The target is the cystatin domain of cystatin from Pseudonaja textilis.

Target sequence: GGLSPRSVTDPDVQKAAEFAVQEYNSLSTNAYYYKQLRIVEAQSQVVAGAKYYLTMELMKTKCAKATGKPKVYKEIQNCELPPKAQQEKLTCHFQVWSRPW

Starting binder sequence: MKYRAYKVELKEYKKDGKKRWKLIVELVDENGKKITKELDFSDKKVAELFASEAKKVAEKGLPIIPFSRRFKDDGNEAVLLGTPEEKEKDNN

Modelled complex:
Amino acid sequence: GGLSPRSVTDPDVQKAAEFAVQEYNSLSTNAYYYKQLRIVEAQSQVVAGAKYYLTMELMKTKCAKATGKPKVYKEIQNCELPPKAQQEKLTCHFQVWSRPW
Amino acid sequence: MKYRAYKVELKEYKKDGKKRWKLIVELVDENGKKITKELDFSDKKVAELFASEAKKVAEKGLPIIPFSRRFKDDGNEAVLLGTPEEKEKDNN
């Protein structure tokens, strides 16, 4: 079958989004952390677990990556945003496959 | 730094006597520097789905976030493929 629409408030969708934000920041070469603003759209399909298709808006924060231990999702979400004139929003399309045991 | 995928390959191989699938994605950054990212899967259908999506992204020339794989503390497995939206006007 095709993709099933999912509620953006679904706990499993939120967990997939959290994973995506953490991995995005870990893998990107951005100098600053980007935090989740909102999940625009979520879909899923069953395939040896669940595969989520997420459209998300992220925002550049004031937290630089250059020092210290990598931040986890909760710490990234606590980062302050820059003044509105300096805000840079990024729309990302994430695919997250998850197989719970 | 933005990466674009220009080559996507899916290979079967064995590890510890079991079949596995390796998705190989070759990326190029804005400066022309090339890197290779590999994702390893224990499930063929999942590997094929990610390979198909990566090929679509590469064919469209869209930017891509390199893949990541993690095992969580409770034994769960998760894989990320990300494509930041490219800002553009239609210039057909």

All structures and effects described here came from computational prediction, and none was measured.

The first design made the substitution V79P in a binder strand, where Val79 lay in faint contact with the target's Gln95, Val96 and Trp97. Predicted binding was sharply reduced, and the binder could no longer be placed reliably. Proline lacks a backbone NH and fits poorly in sheets, so it probably disrupted the pairing of this strand with the target's.

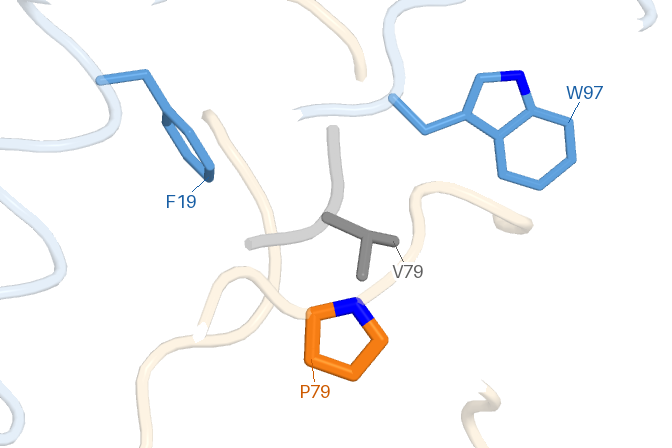
V79P is shown near the target's Phe19 and Trp97, with the old side chain gray, the new one orange and target residues blue. These views use one predicted model apiece and draw its polar contacts as dashes; a bond that most other predictions lack is treated as absent in the text.

Further along that strand, T83F replaced a threonine whose backbone was hydrogen-bonded to that of the target's His93. Predicted binding was essentially unchanged, so the starting binder remained the running best. Phe83 kept the bond and laid its ring against the target's His93 and Gln95, but the added contact brought no evident benefit.

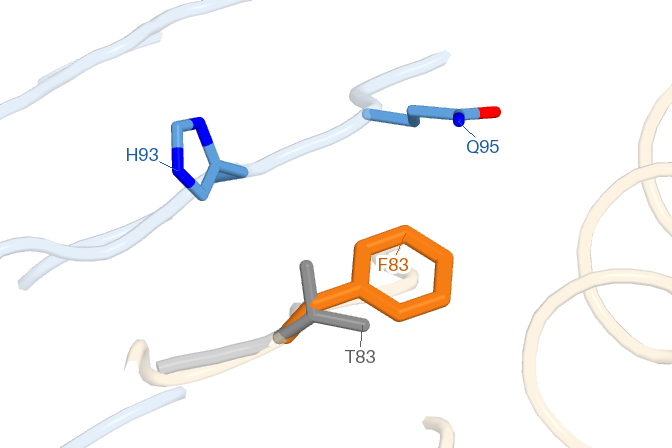
T83F is shown with the target's His93 and Gln95.

V79Q/L80S/E85N changed Val79 together with Leu80, which nestled against the target's Ala20, Glu23 and Phe94, and Glu85, which touched the target's Thr91 and shared a backbone hydrogen bond with it. The combination was predicted to impair binding severely, and it yielded no dependable complex. Exchanging leucine for a small, polar serine may have emptied a hydrophobic contact, although the three effects could not be separated.

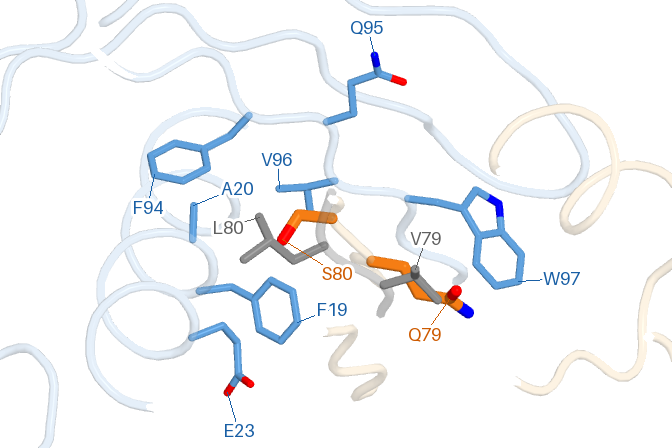
L80S and V79Q are overlaid on the earlier pose, with the target's Phe19, Ala20, Glu23, Phe94, Gln95, Val96 and Trp97.

The next design was E53Q/P66A/S68Q. The binder's helical Glu53 had hydrogen-bonded to the target's Gln95, Pro66 had grazed the target's Leu27, and Ser68 had hydrogen-bonded to the target's Glu23. Predicted binding fell steeply, and the binder's position became uncertain. Glutamine may have been too long to replace serine beside Glu23, or the loop may have needed proline's rigidity, but no substitution was tested alone.

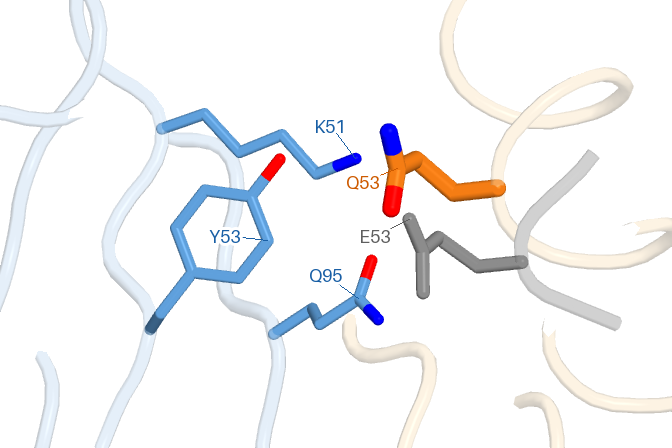
E53Q is shown with the target's Lys51, Tyr53 and Gln95.

P84E/E85D/D90K altered the end of the binder's pairing strand and the loop beyond it. Pro84 had only brushed the target's Leu90, Thr91 and Cys92, Glu85 had paired with the target's Thr91, and Asp90 had no persistent partner. Predicted binding was improved, and this design became the running best.

Glu84 hydrogen-bonded to the target's Tyr24 and rested against that ring and Leu90. Asp85 preserved the backbone bond to Thr91, while Lys90 still made no lasting contact. Elsewhere, the binder's Leu49 reached the target's Lys51, and its Ser42 lost a hydrogen bond to the target's Arg99. Replacing proline plausibly let the strand end fit more closely, though the gain belonged to all three substitutions together.

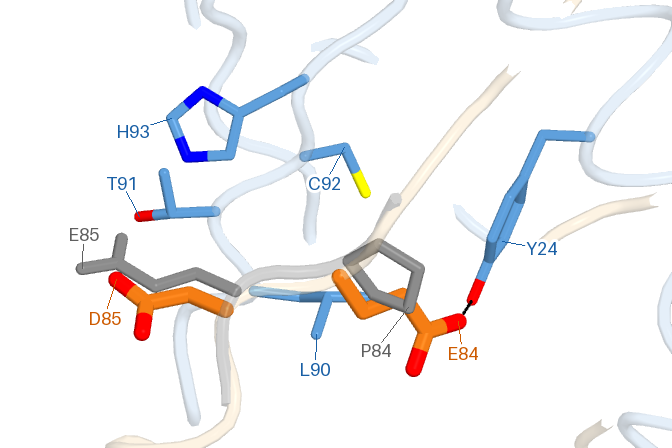
P84E and E85D are shown with the target's Tyr24, Leu90, Thr91, Cys92 and His93.

On this new background came A78K/E84A/E88Q. The binder's Ala78 had sat against the target's Phe19, Glu84 had engaged Tyr24 and Leu90, and the binder's Glu88 had no regular contact. Predicted binding stayed about level, and the substitutions were not kept.

Lys78 touched the target's Phe19 and Ser98, Ala84 retained only Leu90, and Gln88 skimmed the target's Lys89. The binder's Gly75 gained a backbone bond to the target's Trp101, while Leu49 lost its contact with Lys51. Either the hydrogen bond to Tyr24 mattered little, or other changes offset its loss.

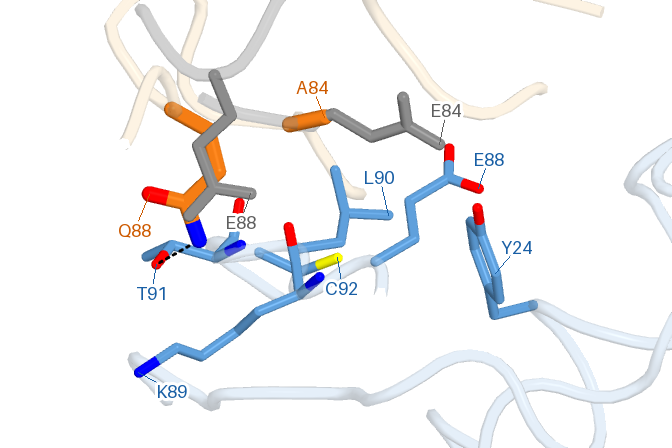
E84A and E88Q are shown with the target's Tyr24, Glu88, Lys89, Leu90, Thr91 and Cys92.

L81Q replaced a leucine that lay against the target's Gln95 and was paired with it through the backbone. Predicted binding was greatly reduced, with no trustworthy arrangement of the two chains. Glutamine could in principle make the same backbone bond, which suggests that the hydrophobic side chain mattered, perhaps by holding the strand against the rest of the binder.

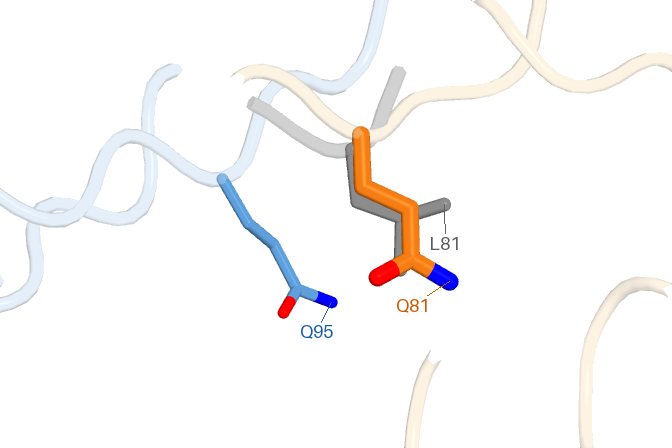
L81Q is shown with the target's Gln95.

T83A trimmed the threonine whose backbone paired with the target's His93. This was predicted to improve binding, and it was carried into the running best. Ala83 kept the backbone bond. The binder's Asp85 gained contact with His93 and its Ser68 with the target's Glu23, while Glu84 stopped leaning on Tyr24 but kept its hydrogen bond. Since phenylalanine had been tolerated here earlier, simple crowding was an unlikely explanation. Removing threonine's branched side chain may have let neighboring residues settle better.

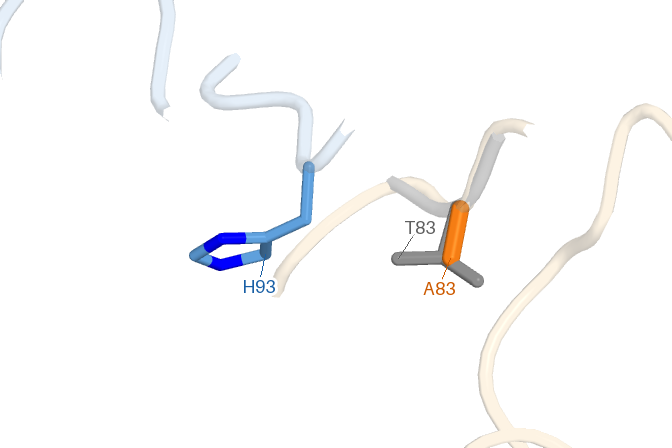
T83A is shown with the target's His93.

In the binder's helix, F50D replaced a ring that pressed against the target's Lys51 and Trp97. Predicted binding dropped heavily, and no credible complex emerged. Although aspartate might seem a good partner for lysine, it probably could not replace the broad nonpolar contact with the tryptophan and the lysine's hydrocarbon stem. It would also be costly to bury.

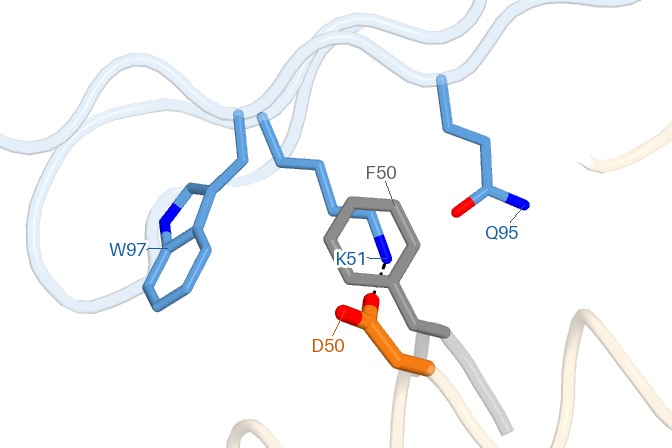
F50D is shown with the target's Lys51, Gln95 and Trp97.

D85E restored the binder's original glutamate. Asp85 had touched the target's Thr91 and His93, with a backbone bond to the first and a hydrogen bond to the second. The substitution was predicted to impair binding strongly.

The binder shifted, and Glu85 turned to the target's Tyr24 and Leu90, the partners Glu84 had used. New contacts formed, including a salt bridge from the binder's Glu53 to the target's Lys51, but the binder's Met1, Asp43 and Lys45 lost their hold on the target's Thr29, Ala48 and Val47, respectively. Glutamate had paired with Thr91 in the starting binder, so the preference for shorter aspartate probably depended on the altered neighbors.

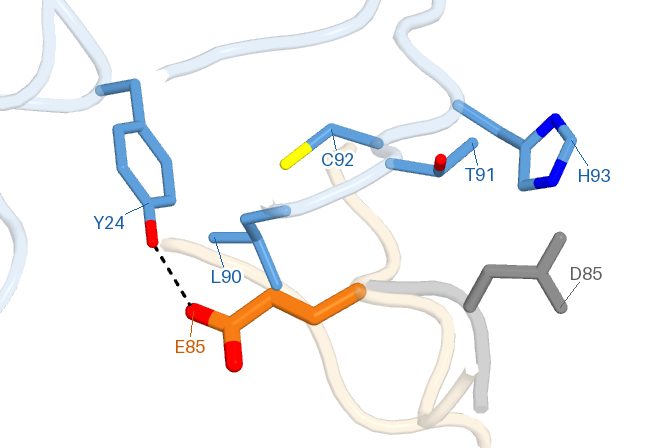
D85E is shown with the target's Tyr24, Leu90, Thr91, Cys92 and His93.

I65S changed a binder loop residue that covered Tyr24, Leu27 and Ser28 on the target's helix. Predicted binding was much reduced, and the docking became unreliable. Serine was probably too small and polar to cover the tyrosine and leucine as isoleucine had.

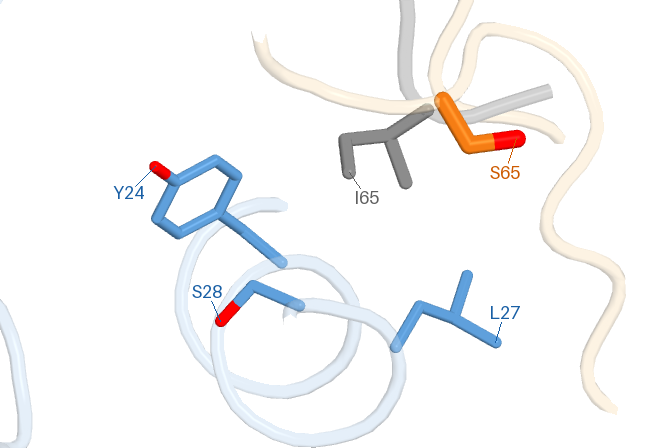
I65S is overlaid on the earlier pose, with the target's Tyr24, Leu27 and Ser28.

L49F/E53N/E84Q followed. The binder's Leu49 had contacted the target's Val47 and Lys51, Glu53 had hydrogen-bonded to Gln95, and Glu84 had bonded to Tyr24 while touching Leu90. A large loss of binding was predicted, with no well-defined placement. Phenylalanine may have crowded Val47, and asparagine is shorter than glutamate and less suited to a helix, but the responsible substitution remained unknown.

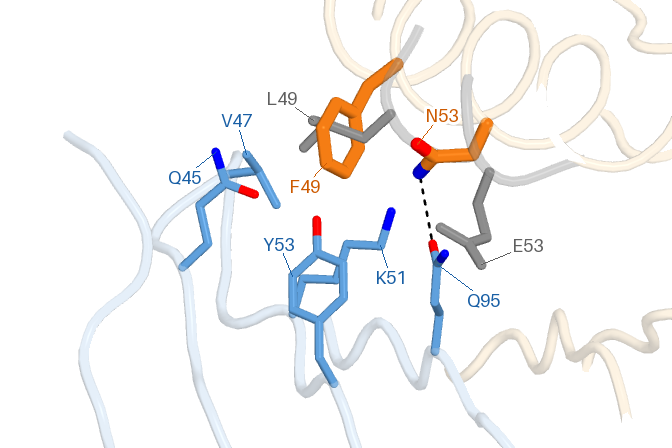
L49F and E53N are shown with the target's Gln45, Val47, Lys51, Tyr53 and Gln95.

In I65V/R70I/K90Q, the replaced binder residues were Ile65 on the target's helix, Arg70, which lay against the target's Phe19 and formed a salt bridge with Glu23, and Lys90, which had no stable partner. Predicted binding was far weaker, and the complex could not be modelled with confidence. Isoleucine could not supply the salt bridge, and valine offered less nonpolar surface, so either change could have contributed.

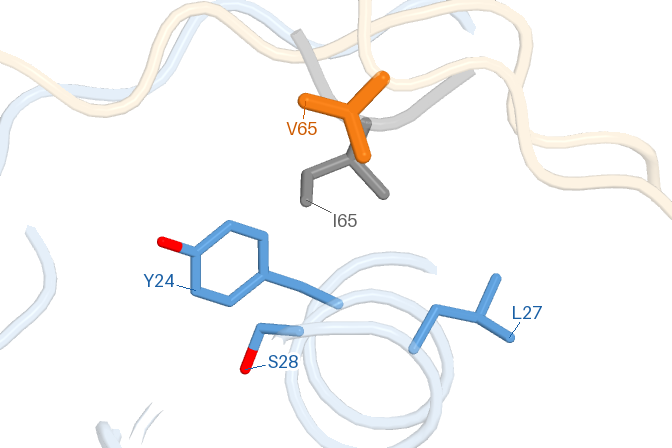
I65V is shown with the target's Tyr24, Leu27 and Ser28.

A78L enlarged the binder's alanine beside the target's Phe19. It was predicted to impair binding substantially. Leu78 reached the target's Val96 and Ser98 as well as Phe19, but the binder moved. Its Asp40 and Phe41 picked up the target's Arg99, while Asp43, Lys45 and Val46 lost contacts with the target's Val47–Ala48 loop. The extra local contact apparently came at the expense of the wider fit.

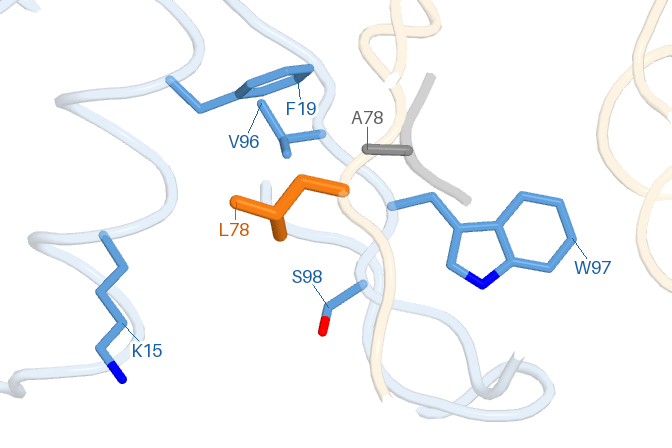
A78L is shown with the target's Lys15, Phe19, Val96, Trp97 and Ser98.

A78M put a more flexible side chain in place of the same alanine next to Phe19. Predicted binding was again greatly reduced. Met78 spread across the target's Lys15, Ala16, Phe19, Val96 and Ser98, and the displaced binder lost the same loop contacts. Size alone did not explain this, because lysine had been tolerated in a combined design. Perhaps hydrophobic side chains wedged into the site and tilted the binder, whereas lysine could point its charged tip toward water.

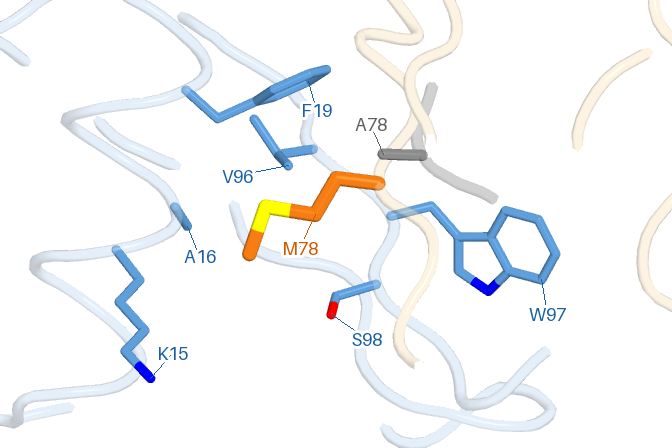
A78M is shown with the target's Lys15, Ala16, Phe19, Val96, Trp97 and Ser98.

E53F replaced the helical glutamate that touched and hydrogen-bonded to the target's Gln95. Predicted binding was greatly improved, making this design the running best.

Phe53 gave up the hydrogen bond and lay across the target's His93 and Gln95. The binder's Phe41 gained contact with the target's Trp97 as Glu77 lost it, and Phe71 and Gly75 engaged the target's Trp101. An aromatic face probably covered this part of the sheet better than a charged group did. Phe83 had reached the same two residues without benefit, suggesting that it mattered where the ring was anchored.

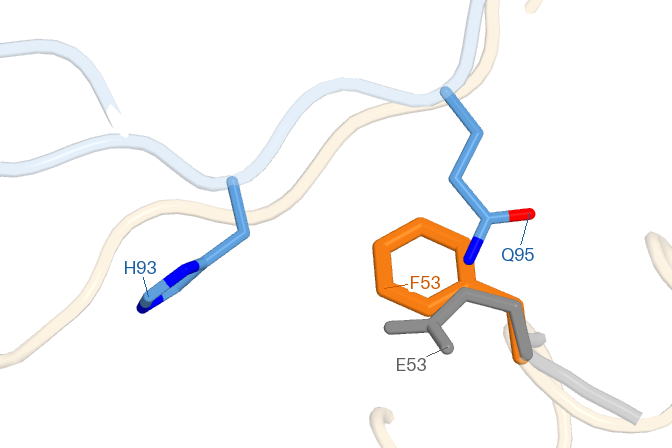
E53F is shown with the target's His93 and Gln95.

D43F/A78I/V79I changed the binder's Asp43, which touched the target's Ala48, Ala78 beside Phe19, and Val79, which now rested on Trp97 and paired with its backbone. The design was predicted to impair binding badly and gave no convincing complex. Ile78 fitted the pattern seen with leucine and methionine, although the other two substitutions may also have contributed.

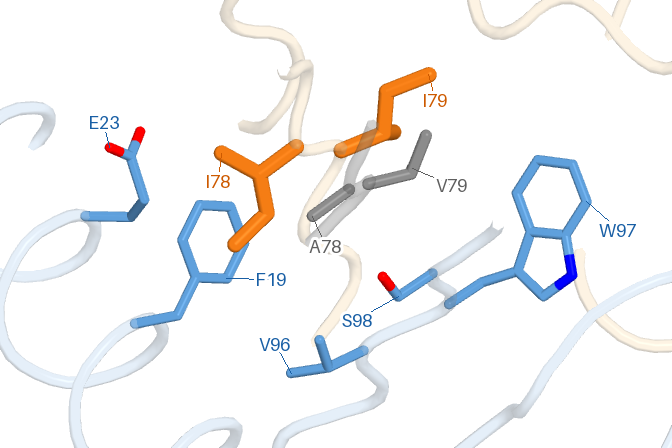
A78I and V79I are overlaid on the earlier pose, with the target's Phe19, Glu23, Val96, Trp97 and Ser98.

The best design overall carried E53F/T83A/P84E/E85D/D90K. It had a confidently modelled interface and much better predicted binding than the starting binder.

Final binder sequence: MKYRAYKVELKEYKKDGKKRWKLIVELVDENGKKITKELDFSDKKVAELFASFAKKVAEKGLPIIPFSRRFKDDGNEAVLLGAEDEKEKKNN

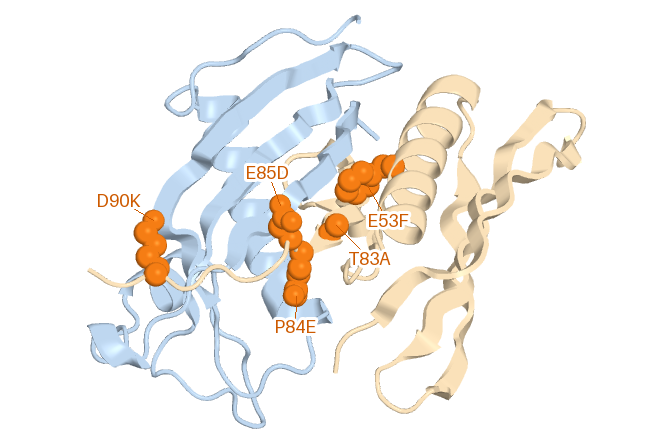
The final complex is shown with the target pale blue, the binder pale orange and the side chains that differ from the start as orange spheres.

For this target, the predictions favored a binder strand that paired along the exposed sheet edge, with binder positions 75, 77, 79, 81, 83 and 85 making backbone bonds to the target's Trp101, Arg99, Trp97, Gln95, His93 and Thr91. Along it, they favored alanine at 78 and 83, valine at 79, leucine at 81 and aspartate at 85. Leu80 and Glu84 also lay in the interface, with less direct evidence for their side chains.

On one side of that strand, the predictions favored aromatic rings from the binder's helix, with Phe50 against the target's Lys51 and Trp97, and Phe53 over His93 and Gln95. On the other, they favored hydrophobic Ile65 against the target's Tyr24 and Leu27. The binder's Ser68 and Arg70 gave the target's Glu23 polar partners, though they were changed only in combinations.

The predictions disfavored proline at binder position 79, small or polar replacements at 50, 65 and 81, bulky hydrophobic residues at 78, and glutamate at 85 once its neighbors had changed. Added contacts did not ensure better predicted binding, especially when the binder shifted and lost its grip on the target's Val47–Ala48 loop.